# Changing a minibinder against a Sphingomonas GAF domain protein

The target is a GAF domain-containing protein from Sphingomonas, and the sequence shown may be a single domain of it.

Target sequence: MDFERSLAAVSVNSDVADVLRELCDLTGMGFAAVAGMTEDRWMALQVYDRIEFGLNAGDELDIAATICNEIRETGRPIFIDSVRDAPQWRDHPVPATYGFQSYVSVPLFRMDRSVYGTMFAVDPKPHVIDTPEIRKAIGLQAARLMTCLYPDAI

Starting minibinder, 92 residues: SEDQDEIKEELMERFDEERENIDKLDAAAIRVLIKLFIKFLIKEVDEGGDEEDLEELIDFMIDFVGEFFEFDEEDLKEIREFLEEFVEEFAN

The predicted pose of the binder on its target:
């Protein structure tokens, strides 16, 4: 992946911005982003931040210090309503490191079905997001996002 | 490619008309999903994908749908049949 080219294309895409804003609106969560990743690197490509979470487009995180590495390996989304109430997540180091209680992350696939990155949202407060209706809405937002990225990622 | 766009629109309209067995999707949701899946299918055909490649791609799409939507086996079967029909008409 050419992260500089992806950042230049994605960070100015108004359709991506609309998807991220709508993701925050439908979940109630205050931060959403699209990030690109490889086995070794992770970079935020566009963000929507209404809570001063502090991650910006172009910022890189250690992929091992993110939940996104599990998304890349499994190809499956992750939904966390409340870290403290989830046995799998309450002792996981990443939520404590970044200060969130609710989290959703959805893989974004290239046309060859490899993982391009993730669409994700976080909030320091719990939110009810793992319901059939919200899962459907998030899946549709992810499909919209991938549709937007396909012309630019070529 | 105008032929491809015309086929896409016709098949999307047919799917909308035959979706009474997939009542968990509204028309807007159907169009978003189908538009994405058609892009994947067209790319695979353009790159010379064979029948096995297309079948694997359709399996991938069905798995994606299953992660976000509460479809039963009959709904998933209908989505699969639509994607298979699209491939046959597009490849011919």
């Amino acid at each position: 992946m050419d992260f500089e080219r992806s950042l230049a294309a994605v960070s100015v895409n108004s359709d991506v911005a609309d998807v991220l804003r709508e993701l925050c609106d439908l979940t109630g969560m205050g931060f959403a982003a699209v990030a690109g990743m490889t086995e070794d690197r992770w970079m935020a490509l566009q963000v929507y931040d209404r809570i001063e979470f502090g991650l910006n487009a172009g910022d890189e995180l250690d992929i091992a210090a993110t939940i996104c590495n599990e998304i890349r390996e499994t190809g499956r989304p992750i939904f966390i309503d409340s870290v403290r109430d989830a046995p799998q997540w309450r002792d996981h180091p990443v939520p404590a490191t970044y200060g969130f209680q609710s989290y959703v992350s959805v893989p974004l696939f290239r046309m060859d079905r490899s993982v391009y990155g993730t669409m994700f949202a976080v909030d320091p407060k719990p939110h009810v997001i793992d319901t059939p209706e919200i899962r459907k809405a998030i899946g549709l937002q992810a499909a919209r996002l991938m549709t937007c990225l396909y012309p630019d990622a070529i | 490619s105008e032929d491809q766009d015309e086929i896409k629109e016709e098949l999307m309209e047919r799917f909308d008309e035959e979706r009474e067995n997939i009542d968990k999707l509204d028309a807007a949701a159907i169009r978003v999903l189908i538009k994405l899946f058609i892009k994947f299918l067209i790319k695979e055909v353009d790159e010379g994908g064979d029948e096995e490649d297309l079948e694997e791609l359709i399996d991938f799409m069905i798995d994606f749908v299953g992660e976000f939507f509460e479809f039963d086996e009959e709904d998933l079967k209908e989505i699969r049949e639509f994607l298979e029909e699209f491939v046959e008409e597009f490849a011919n």

The site takes in the target's helical residues between Pro132 and Thr147, strand residues including Val106 and Phe109, and loops bearing Arg76, Pro77, Met111, Arg113 and Tyr150. The binder meets it with helix 2, helix 3 and the loop that follows.

All structures and binding outcomes here are computed from models of the complex, and none is measured. Each mutant is made from the best design so far and compared with it.

## Phe68→Arg

Binder Phe68, in helix 3, lies against target Pro77, Phe79, Val106, Arg135 and Gly139, and shares a backbone hydrogen bond with Lys136. What happens with arginine here?

Prediction: The modelled interaction gets much weaker, and the starting design stays. No reliable placement on the target emerges, so new contacts are unknown. A charged group probably fits poorly in a largely nonpolar pocket beside target Arg135.

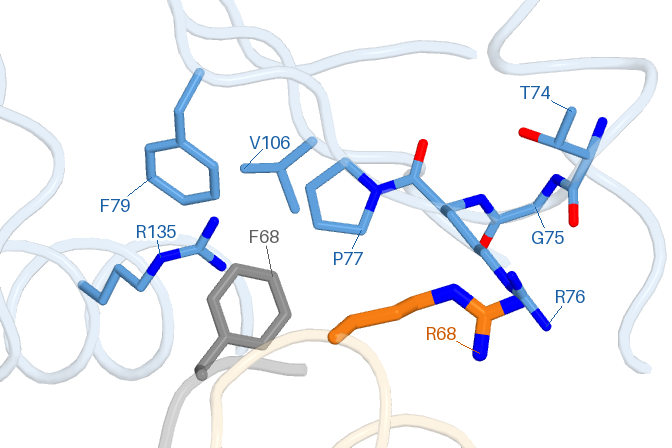
Phe68→Arg laid onto the earlier design's pose, with the old side chain gray, the new one orange and target residues, including Pro77, Val106 and Arg135, blue. Throughout, dashed lines are the polar contacts of just the one model drawn; the text follows the consensus of the predictions, so the two can differ.

## Phe40→Leu + Glu70→Gln

Binder Phe40, in helix 2, touches target Arg110 and Met111, while Glu70, in the binder's loop, touches target Pro132. How do a smaller hydrophobic residue and a neutral amide fare?

Prediction: Predicted affinity falls sharply, and neither change is kept. The complex is too uncertain to read contacts from. Losing the aromatic surface may matter, but the effects of the two changes cannot be separated.

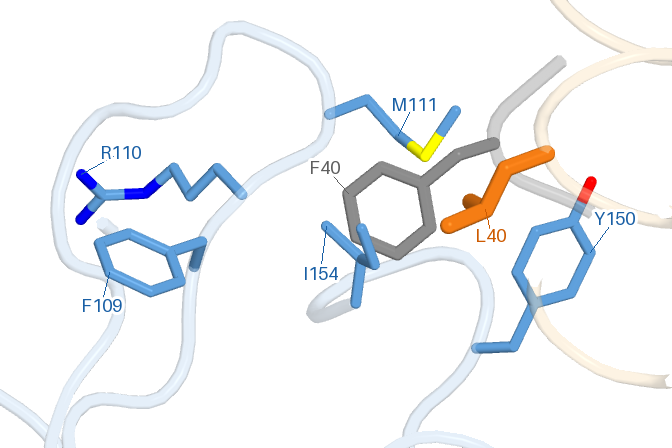
Phe40→Leu with target Arg110, Met111 and Tyr150.

## Glu67→Leu

Binder Glu67, in helix 3, rests on target Arg76 and Pro77, forms a salt bridge with Arg76, and hydrogen-bonds through its backbone to Arg135. What does leucine do in its place?

Prediction: The modelled interaction gets stronger, and Leu67 is carried forward. It loses those polar bonds, still touches target Arg76 and Pro77, and now reaches Phe109. Nonpolar packing seems worth more here than the salt bridge. Elsewhere, binder Lys39 gains hydrogen bonds to the target backbone at Thr147 and Tyr150, while binder Phe68 loses touch with target Phe79.

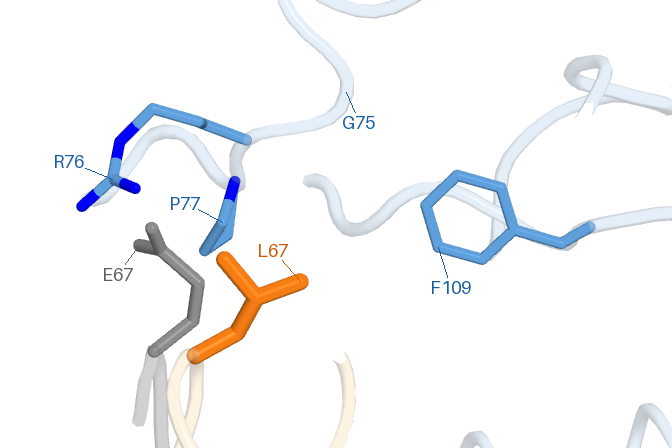
Glu67→Leu with target Arg76, Pro77 and Phe109.

## Leu67→Tyr

Binder Leu67 now sits against target Arg76, Pro77 and Phe109. What follows if it becomes tyrosine, with a ring and a hydroxyl?

Prediction: Predicted affinity falls steeply, so leucine stays. Tyr67 hydrogen-bonds to target Arg76, keeps Pro77 and restores the backbone bond to Arg135, but misses Phe109. The flat ring may be unable to settle where the branched leucine does.

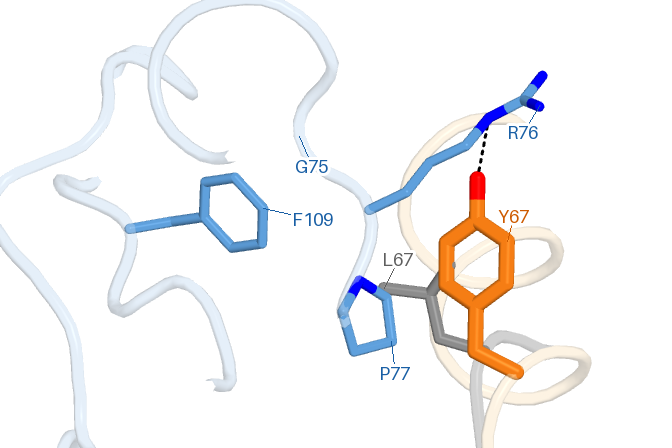
Leu67→Tyr beside target Arg76, Pro77 and Phe109.

## Phe40→Trp + Lys43→Leu

In binder helix 2, Phe40 touches target Met111 and Tyr150, and Lys43, a turn away, also touches Met111. What comes of enlarging the ring and replacing the lysine with leucine?

Prediction: Predicted affinity rises, and both changes join the best design so far. Trp40 keeps the old contacts and adds target Arg110 and Met146, while Leu43 touches target Met111 and Pro151. Fuller coverage of this mostly nonpolar patch is the likely reason, though neither change can be credited alone.

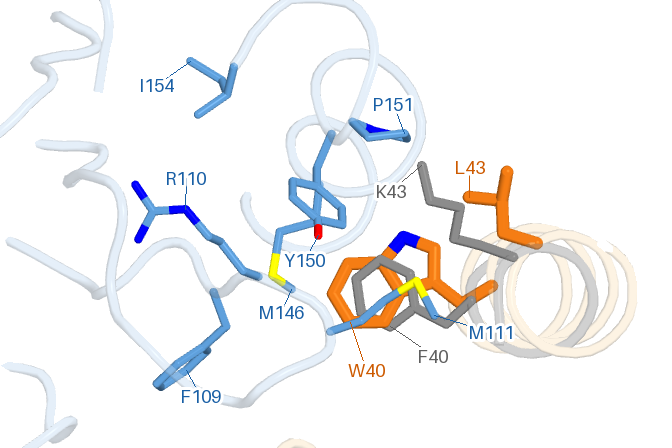
Phe40→Trp + Lys43→Leu with target Arg110, Met111, Met146, Tyr150 and Pro151.

## Phe69→Tyr

Phe69, in the binder's loop, leans on target Lys136 and Leu140. What is the effect of adding a hydroxyl to its ring?

Prediction: The modelled interaction gets weaker, and Phe69 remains. Tyr69 keeps target Lys136 but loses Leu140, and binder Glu70 comes away from target Pro132. The hydroxyl's need for water or a polar partner may draw the ring off the leucine.

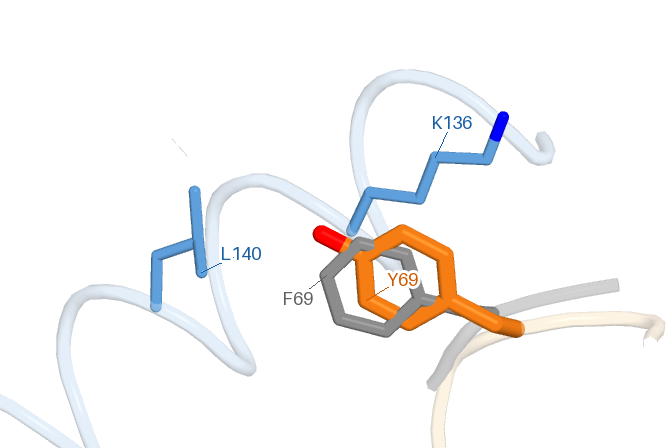
Phe69→Tyr with target Lys136 and Leu140.

## Leu67→Phe

Binder Leu67 contacts target Arg76, Pro77 and Phe109. How does phenylalanine, a ring with no hydroxyl, compare?

Prediction: There is a large fall in predicted affinity, and the mutant is dropped. Phe67 touches target Arg76 and Pro77, with a backbone bond to Arg135, but not Phe109. The salt bridge from binder Asp63 to target Arg113 also goes. The resemblance to tyrosine suggests that ring shape is the difficulty.

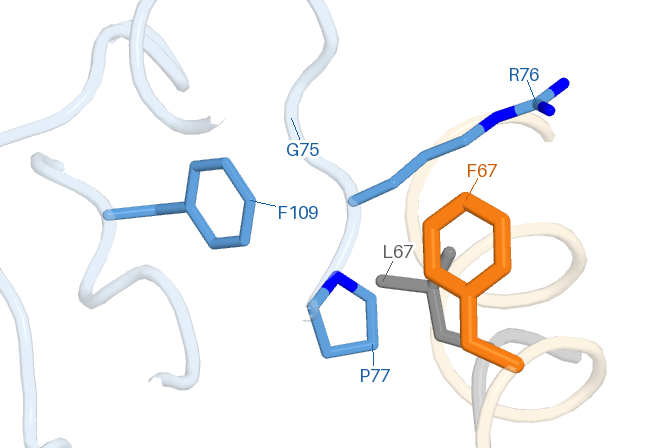
Leu67→Phe with target Arg76, Pro77 and Phe109.

## Phe60→Val

Binder Phe60, in helix 3, meets target Phe109, Arg113 and Met146. What happens when it shrinks to valine?

Prediction: The modelled interaction is about unchanged, and the best design so far keeps Phe60. Val60 touches only target Arg113. The ring's other contacts appear dispensable, perhaps because other binder residues also cover target Phe109 and Met146.

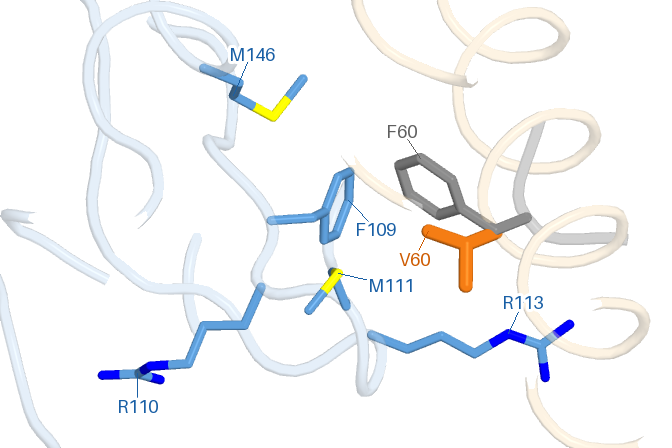
Phe60→Val with target Phe109, Arg113 and Met146.

## Phe68→Asp

Binder Phe68 sits among target Pro77, Val106, Arg135 and Gly139. With target arginines nearby, what does a negatively charged aspartate do?

Prediction: Predicted affinity falls a long way, and Phe68 is retained. Asp68 forms a salt bridge with target Arg76 but leaves Val106 and Gly139. The binder shifts, and its Phe69 moves onto target Pro77, Phe79 and Val106, which suggests that this pocket favors a nonpolar ring.

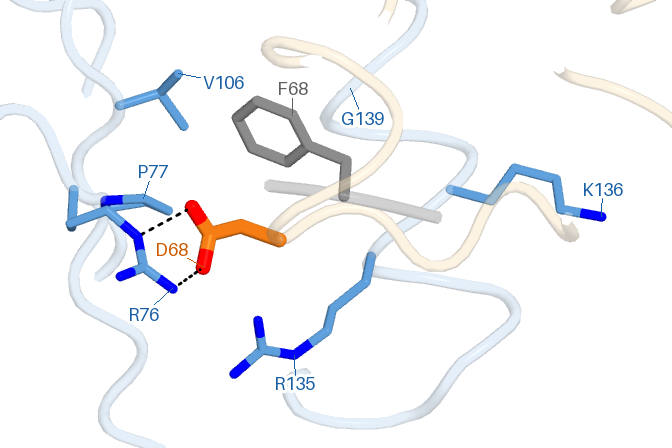
Phe68→Asp with target Arg76, Pro77, Val106 and Arg135.

## Glu56→Gln + Leu67→Phe

In binder helix 3, Glu56 only grazes target Arg113, while Leu67 lies on target Arg76, Pro77 and Phe109. What results from neutralizing the first and making the second aromatic?

Prediction: The modelled interaction gets weaker, so both changes are set aside. Gln56 still just brushes target Arg113, and Phe67 again misses target Phe109. The loss is smaller than with Leu67→Phe alone, so Gln56 may soften it, although its contacts do not show how.

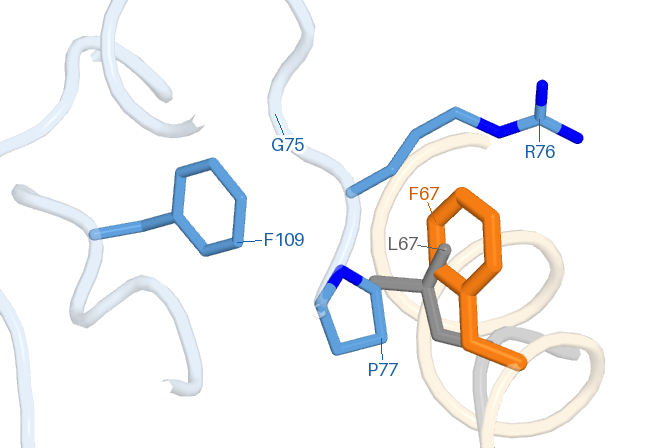
Leu67→Phe in this double mutant, with target Arg76, Pro77 and Phe109.

## Phe68→Ala

The ring of binder Phe68 touches target Pro77, Val106, Arg135 and Gly139. What if a small, uncharged alanine takes over?

Prediction: The modelled interaction becomes far weaker, and the change is discarded. Ala68 makes only faint contact with target Arg135, and binder Phe69 picks up target Gly139. Since no charge is introduced, the likely cost is an underfilled pocket.

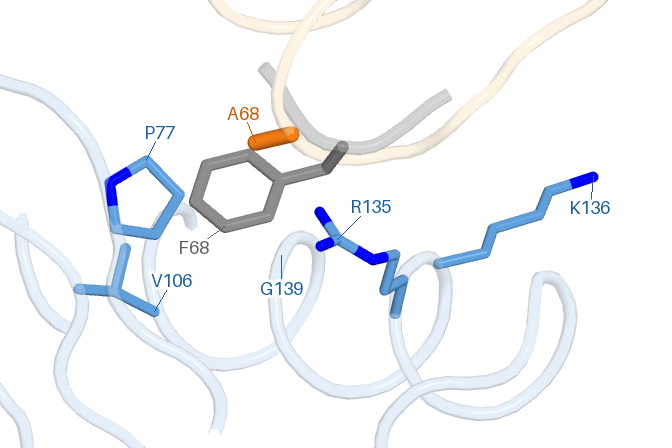
Phe68→Ala with target Pro77, Val106, Arg135 and Gly139.

## Leu67→Ser

Binder Leu67 spans target Arg76, Pro77 and Phe109. How does a small, polar serine fare there?

Prediction: Predicted affinity falls greatly, leaving Leu67 in place. Ser67 holds only target Pro77 and a backbone bond to Arg135. It is probably too short to cover the patch, and like glutamate and both aromatic residues it misses target Phe109.

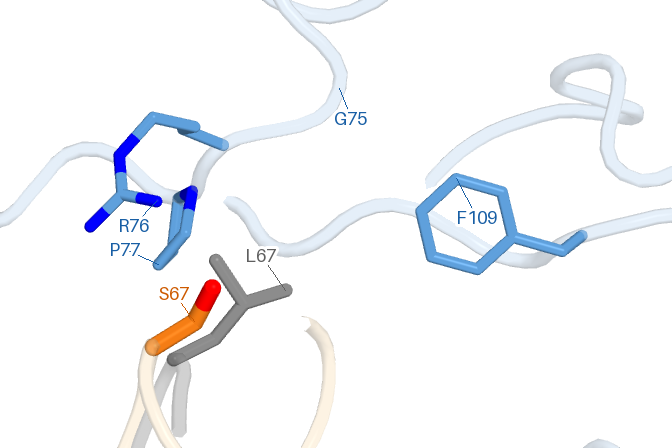
Leu67→Ser with target Arg76, Pro77 and Phe109.

## Leu36→Lys

Binder Leu36, in helix 2, lies along the target helix at Ala143, Met146 and Thr147. What does a longer, positively charged lysine bring?

Prediction: The modelled interaction weakens greatly, and Leu36 stays. The mutant has no dependable position on the target, so its contacts cannot be described. Burying a charge between two helices is a plausible cause.

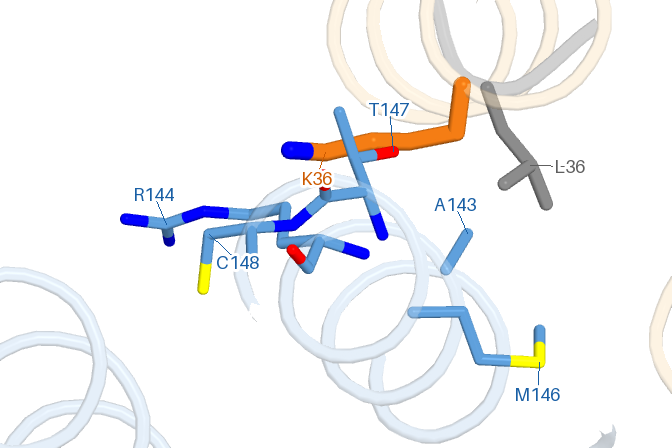
Leu36→Lys laid onto the earlier design's pose, with target Ala143, Met146 and Thr147.

## Ala29→Lys

Binder Ala29, in helix 2, touches target Leu140. What happens when lysine replaces it?

Prediction: Predicted affinity falls sharply, and alanine is kept. Lys29 still touches target Leu140, and the only contact lost is between binder Trp40 and target Met111. The contacts do not explain so large a fall, though the added bulk or charge may be unwelcome.

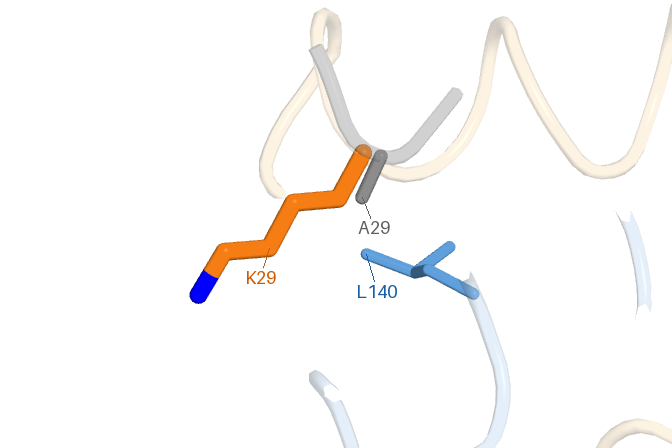
Ala29→Lys with target Leu140.

## Glu44→Lys

Binder Glu44, in helix 2, rests against target Met111. What does reversing its charge do?

Prediction: Predicted affinity rises, and this mutant becomes the best design so far. Lys44 touches the same methionine, so the contacts leave the gain unexplained. One possibility is reduced long-range repulsion, since both proteins carry a net negative charge.

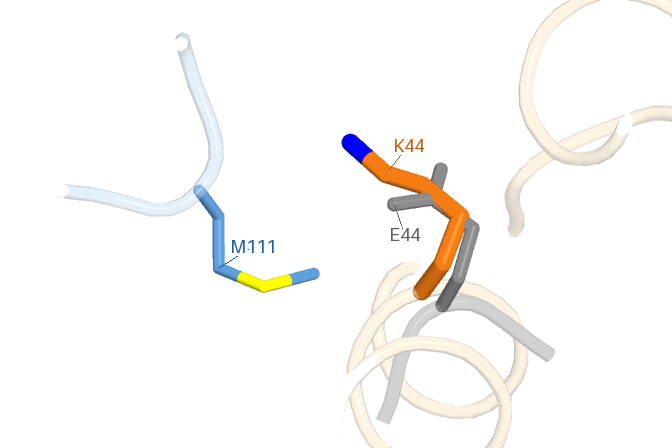
Glu44→Lys with target Met111.

## Phe64→Leu + Glu70→Pro

Binder Phe64, in helix 3, contacts target Phe109, Ala143 and Met146, and binder Glu70 touches target Pro132. What comes of a smaller side chain in the helix and a rigid proline in the loop?

Prediction: The modelled interaction gets much weaker, and neither change is carried forward. Leu64 keeps only target Phe109, Pro70 has no lasting contact, and binder Leu33 and Leu36 lose some packing. Poorer coverage of the target helix or an altered loop could each be responsible.

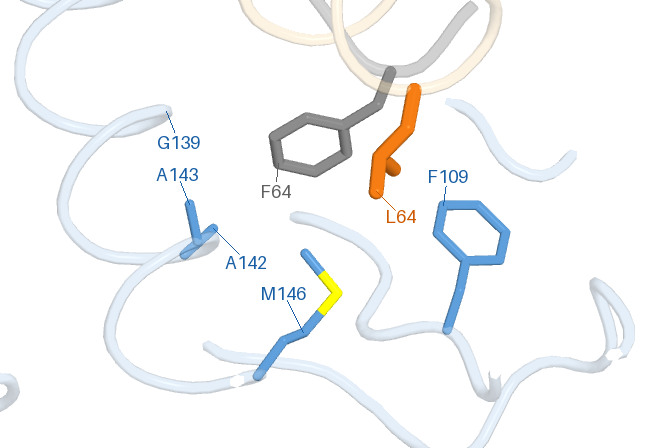
Phe64→Leu with target Phe109, Ala143 and Met146.

## The resulting design

The best design overall carries Phe40→Trp + Lys43→Leu + Glu44→Lys + Glu67→Leu. Its predicted affinity is far higher than that of the starting design, and its interface is modelled with confidence.

Final sequence: SEDQDEIKEELMERFDEERENIDKLDAAAIRVLIKLFIKWLILKVDEGGDEEDLEELIDFMIDFVGLFFEFDEEDLKEIREFLEEFVEEFAN

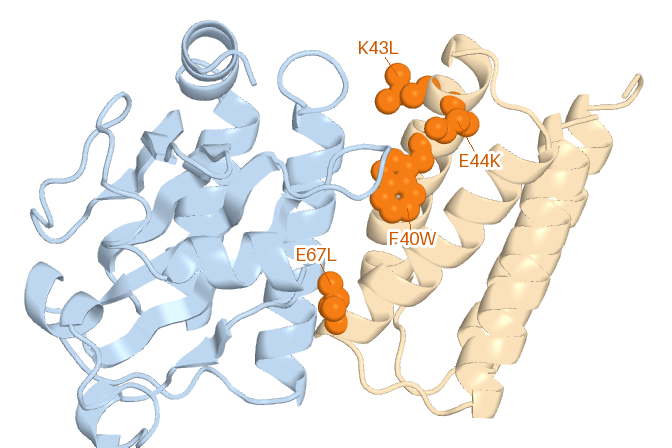
The whole final complex, with the target pale blue, the binder pale orange and the side chains that differ from the start as orange spheres.

## What this target wants from a binder

The predictions favor a well-fitted, mostly nonpolar face. On binder helix 3, that means phenylalanine at 68, over target Pro77, Val106 and Gly139, and leucine at 67, the only residue tried there that reaches target Phe109. In the binder's loop, phenylalanine at 69 is preferred to tyrosine against target Leu140. Binder Phe64 may also matter, though it is never changed alone, whereas position 60 tolerates valine.

On binder helix 2, the predictions favor keeping Ala29 and Leu36 against the target helix, and placing Trp40 and Leu43 together by target Met111, Tyr150 and Pro151. Lysine is preferred to glutamate at binder position 44. The final model also has hydrogen bonds from binder Lys39 and Trp40 to target Tyr150, and a salt bridge from binder Asp63 to target Arg113, none of them tested in isolation.

The predictions disfavor arginine, aspartate or alanine at binder position 68, aromatic rings, serine or glutamate at 67, and lysine at 29 or 36. At positions 67 and 68, a polar bond to target Arg76 does not appear to make up for lost nonpolar packing.